# Mutating a minibinder against a Clostridium chagasin-domain protein

Target, a Clostridium proteinase inhibitor I42 chagasin domain-containing protein (possibly one domain of it): MNISLEGNPIASCGWEYSTKTDGIINEDYDEYITNNNGLYGSGGIYTWKFLALKEGTTEITFRYSQPWEKEKVYEIKTYICTVDKELNIFIKEKYLVILLYI

Starting minibinder, 94 residues: MKEYRYELENGYYVYLEADPDRDPIIVVGYIYDKKLSDEPVPESRISGIFLRLDGNKIRRFPGEVRSDVDPELLRKLRKEMKKIAEEVLKELAQ

The site on the target comprised an acidic and aromatic stretch from E27 to T34, neighbouring strand residues including G14, W15, E16, Y46 and W48, and a loop from Q66 to K70. The binder laid strand 5 across the target's strands, met the loop with strands 3 and 4, and faced the acidic stretch with helix 1. All structures and changes in binding described here were predicted by computation, not measured.

## Trial 1: V65T

Binder V65, in strand 5, rested against target E31 and shared a backbone hydrogen bond with Y32. With threonine, the modelled interface improved, and this design became the running best. T65 kept the backbone bond and contacted target I33 instead, while contacts elsewhere shifted. Threonine retains valine's strand-favoring branched shape, and its hydroxyl may better suit a partly exposed position.

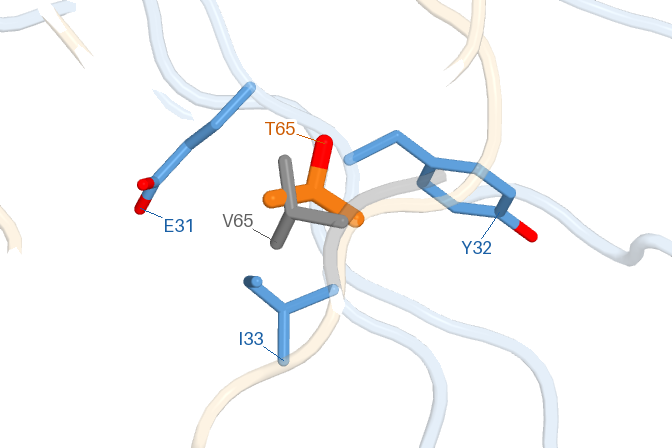
V65T beside target E31, Y32 and I33, with the old side chain gray, the new one orange and target residues blue. Only one of the repeated predictions is pictured each time, with dashes for its possible hydrogen bonds; the text goes by what most predictions agree on, which may be fewer bonds.

## Trial 2: F50I

In strand 4, binder F50 lay against target P67 and W68. Isoleucine was predicted to be tolerated, and the running best stood. I50 reached only P67, suggesting that this position's contact with W68 was dispensable.

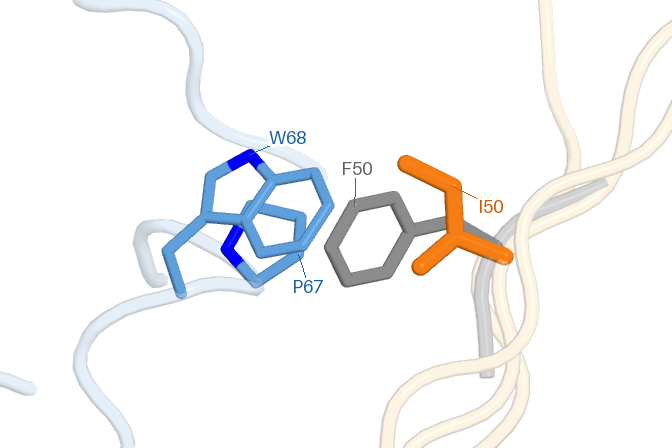
F50I with target P67 and W68.

## Trial 3: R59I

Binder R59, in strand 5, touched target E16 and sat near the similarly charged R63. Isoleucine left the modelled interface about level and was not kept. I59 still touched E16. Any relief from repulsion may have been offset by giving up a positive charge near that glutamate.

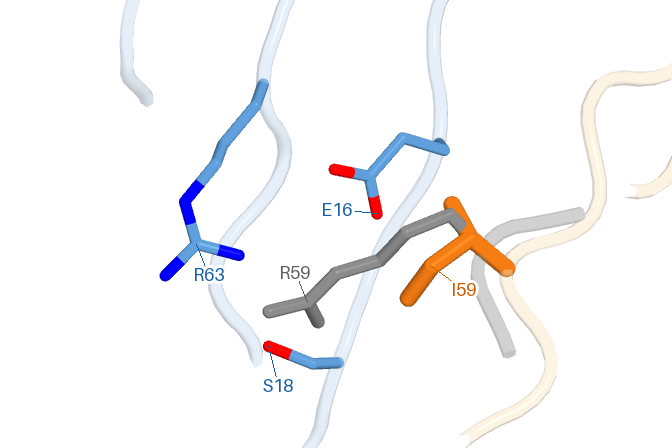
R59I with target E16, S18 and R63.

## Trial 4: R59K

The same binder arginine, near target E16 and R63, next became lysine. Predicted binding hardly moved, so R59 stayed. K59 formed a salt bridge with E16 but remained close to R63, so attraction and repulsion plausibly still balanced.

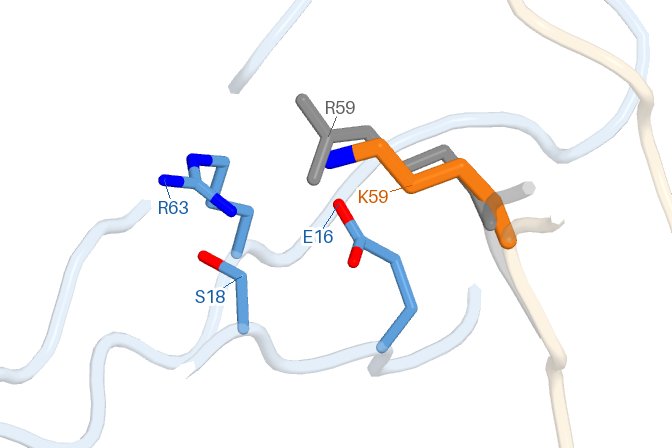
R59K with target E16, S18 and R63.

## Trial 5: R52W

Binder R52, in strand 4, hydrogen-bonded to the backbone of target Q66 and P67 and leaned on P67 and K70. Tryptophan was predicted to be severely damaging and was dropped. The binder could no longer be placed reliably, leaving no trustworthy new contacts. A rigid, bulky ring probably could not reproduce arginine's reach to the loop backbone.

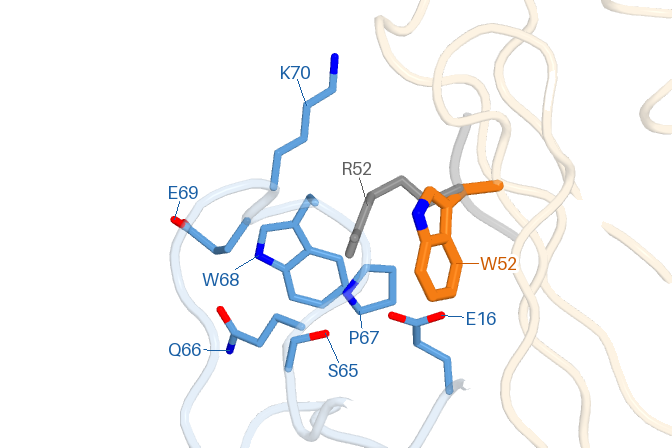
R52W with target E16 and S65 through K70.

## Trial 6: R52K

Lysine was then tried in place of binder R52 and its bonds to the target's Q66 and P67 backbone. The modelled interface deteriorated, and arginine was retained. K52 touched P67 but bonded to the backbone of target E69 instead, and binder F50 lost contact with P67. Positive charge alone seemed insufficient without arginine's flat array of hydrogen-bond donors.

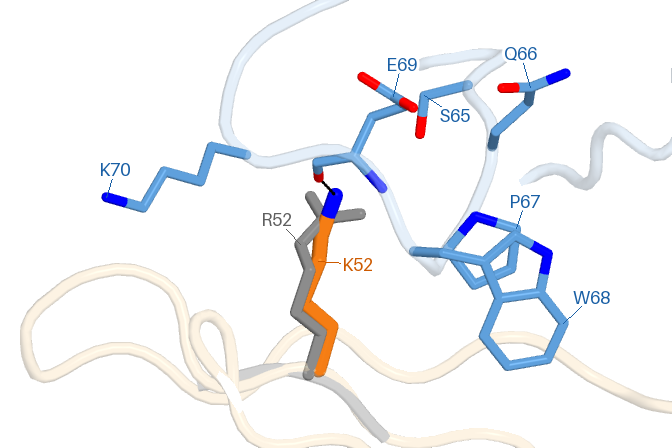
R52K with target S65 through K70.

## Trial 7: G63P

Binder G63, in strand 5, only grazed target Y32. Proline made the modelled interface deteriorate sharply and was discarded. P63 also grazed Y32, but binder E64 lost its hydrogen bond to target T34, binder T65 left target I33, and binder K82 lost its salt bridge to target E27. Proline's restricted backbone probably distorted the surrounding strand.

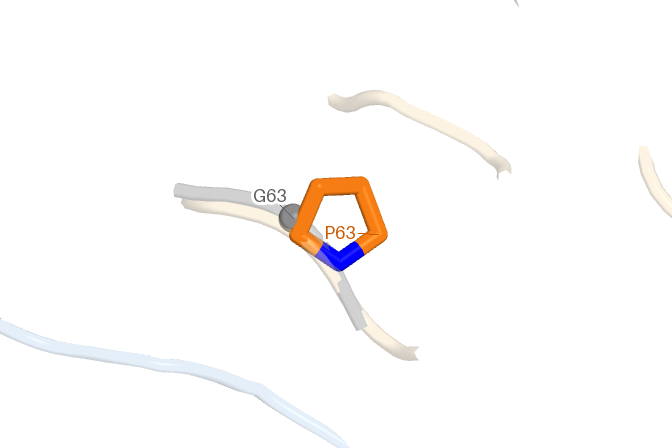
G63P, with no target residue near enough to draw.

## Trial 8: R60H

In strand 5, binder R60 formed salt bridges with target E27 and D30. Histidine was predicted to be neutral and was not adopted. H60 merely brushed target W15 and E16, while other contacts appeared, including a salt bridge from binder R75 to target E31. Either the arginine's bridges were worth little or the new contacts compensated.

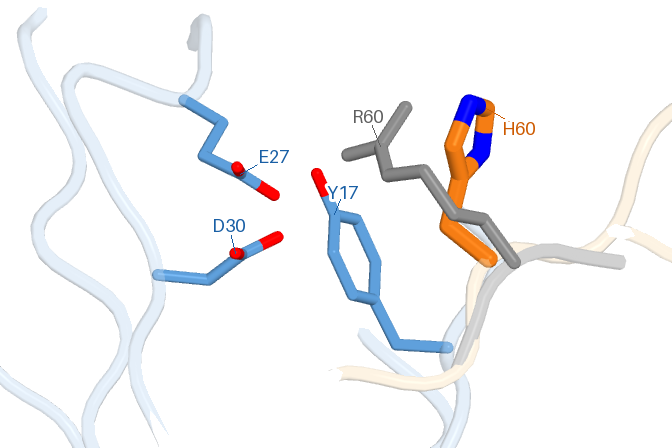
R60H with target Y17, E27 and D30.

## Trial 9: R60N

Binder R60, still paired with target E27 and D30, was changed to asparagine. This mutation was predicted to be advantageous and joined V65T in the running best. N60 hydrogen-bonded to D30, and in the binder's helix R75 gained a salt bridge to target E31 while K79 settled against target D28. With basic helix residues already serving this acidic patch, a short, neutral hydrogen-bonding group may have fitted better than another positive charge. Histidine had made no such bond to D30.

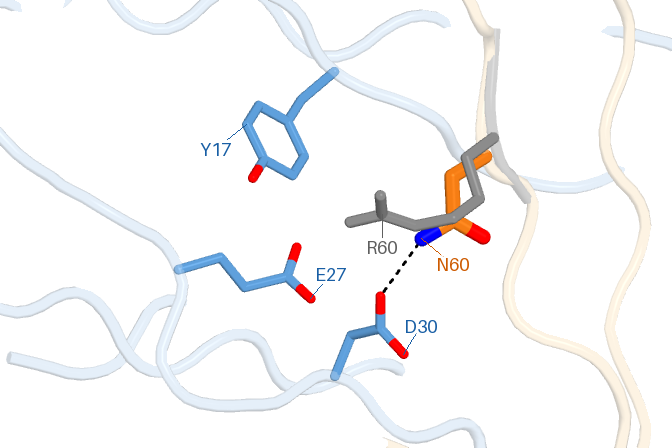
R60N with target Y17, E27 and D30.

## Trial 10: R52L

In the new running best, binder R52 bonded to the backbone of target P67 and lay along K70. Leucine was predicted to be damaging and was rejected. L52 scarcely reached P67, and new salt bridges elsewhere did not make up the difference. Like the tryptophan and lysine results, this suggested that the loop favored arginine's particular backbone bonding.

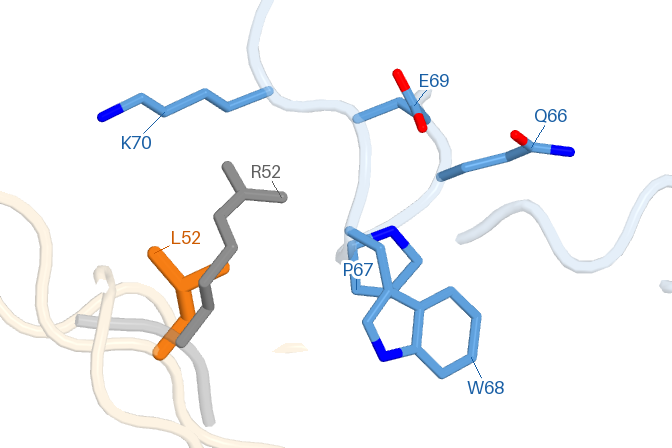
R52L with target Q66 through K70.

## Trial 11: R59I

Isoleucine again replaced binder R59, beside target E16 and R63, now with N60 present. The modelled interface was essentially unchanged, and R59 remained. I59 kept the E16 contact, so charge here appeared unimportant in both backgrounds.

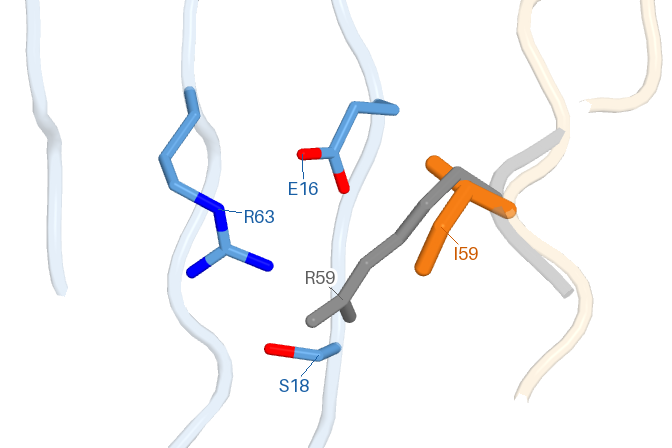
R59I with target E16, S18 and R63.

## Trial 12: D21E

Binder D21 sat in a loop with no consistent target contact. Glutamate was predicted to be tolerated, leaving the running best as it was. E21 found no lasting partner either, as might be expected for a conservative mutation outside the interface.

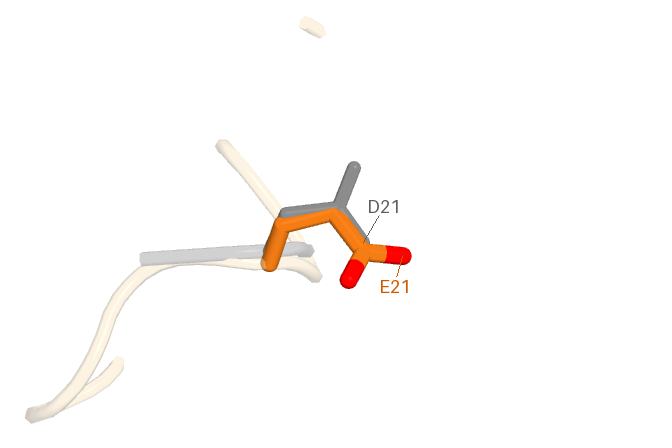
D21E, with no target residue near enough to draw.

## Trial 13: S67T

Binder S67, another loop residue, made glancing contact with target I33. Threonine made no appreciable predicted difference and was not carried forward. T67 stayed just as marginal, and although nearby contacts shuffled, the added methyl group apparently found little to grip.

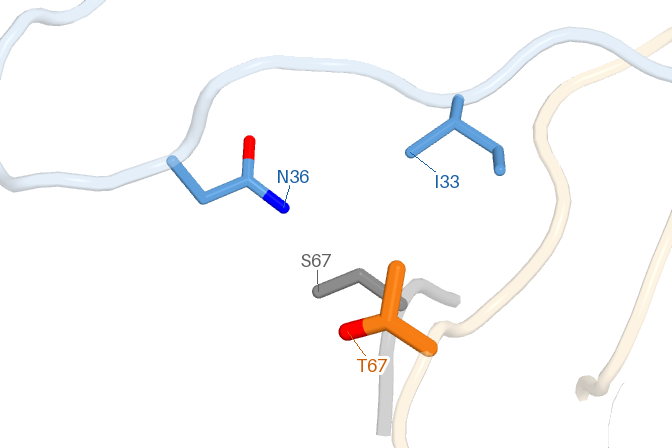
S67T with target I33 and N36.

## Trial 14: P62W

Binder P62, in strand 5, nestled against target D30, Y46 and W48. With tryptophan the modelled interface deteriorated greatly, so proline stayed. W62 hydrogen-bonded to target D30 and touched D30 and Y32, but not Y46 or W48. Binder E64 lost its contacts with target Y32 and T34, and binder T65 lost its backbone bond to Y32. The large ring probably did not fit proline's niche and pried the strands apart.

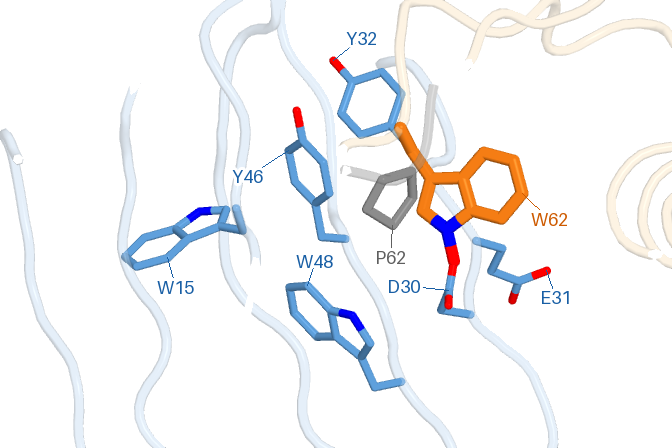
P62W with target W15, D30, E31, Y32, Y46 and W48.

## Trial 15: F61L

Next door, binder F61 covered target G14, W15, E16 and P67. Leucine was predicted to be damaging and was not kept. L61 touched the same residues, but binder P62 lost contact with target W48. A flat ring likely filled the surface over glycine more fully and helped seat its neighbour.

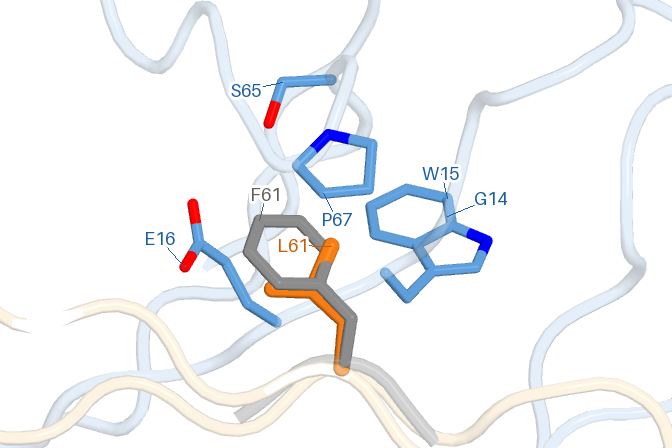
F61L with target G14, W15, E16, S65 and P67.

## Trial 16: T65L

Binder T65 touched target I33 and paired with the backbone of Y32. The modelled interface deteriorated with leucine, and threonine was retained. L65 preserved both interactions and added target E31, so its own contacts did not explain the result, although binder E64 lost touch with Y32. Leucine's greater bulk and weaker strand preference may have been responsible.

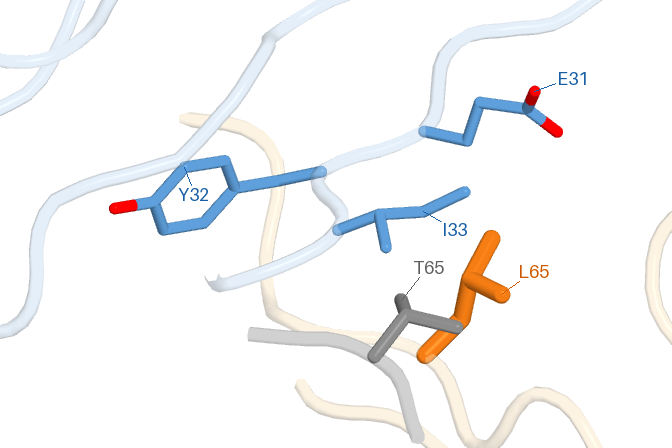
T65L with target E31, Y32 and I33.

## Trial 17: F50M

Binder F50, against target P67 and W68, became methionine. The mutation was predicted to be tolerated, with no change to the running best. M50 maintained both contacts. Together with the isoleucine result, this suggested that an aromatic ring was optional here.

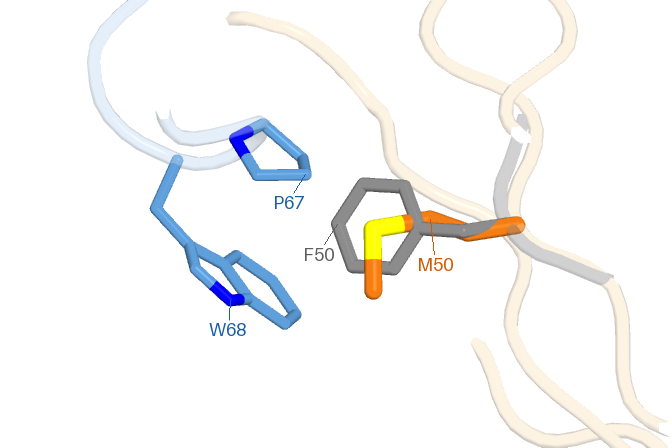
F50M with target P67 and W68.

## The final design

The overall best carried V65T and R60N: MKEYRYELENGYYVYLEADPDRDPIIVVGYIYDKKLSDEPVPESRISGIFLRLDGNKIRNFPGETRSDVDPELLRKLRKEMKKIAEEVLKELAQ

Its modelled interface was greatly improved over the starting design's, and its pose was predicted with confidence.

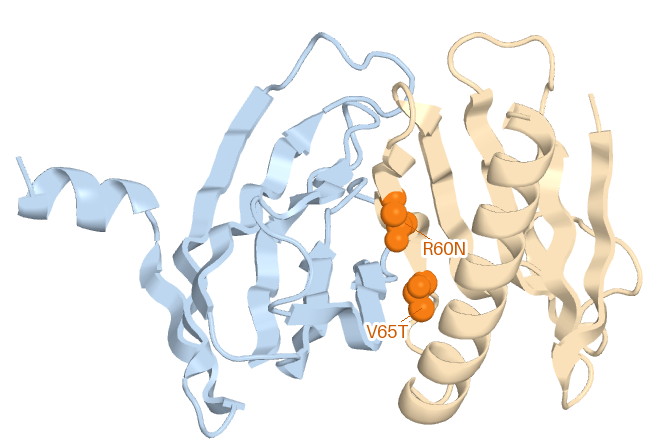
The whole final complex, with the target pale blue, the binder pale orange and side chains that differ from the start as orange spheres.

## What this target wants from a binder

The predictions favored a closely fitted strand 5: an aromatic ring at binder position 61 over target G14 to E16, a compact proline at 62 against target Y46 and W48, and a small, polar, branched threonine at 65, where the backbone paired with target Y32. At binder position 60, asparagine bonding to target D30 was preferred over arginine or histidine. At 52, arginine bonding to the backbone of the target's loop beat every replacement tried.

Binder position 50 accepted other hydrophobic side chains, 59 did not need its charge, and 21 and 67 accepted conservative mutations. The binder's basic helix residues complemented the target's acidic stretch, but were never mutated. The predictions argued against bulk at binder position 62, proline at 63, leucine at 61 or 65, and replacing R52, especially with tryptophan.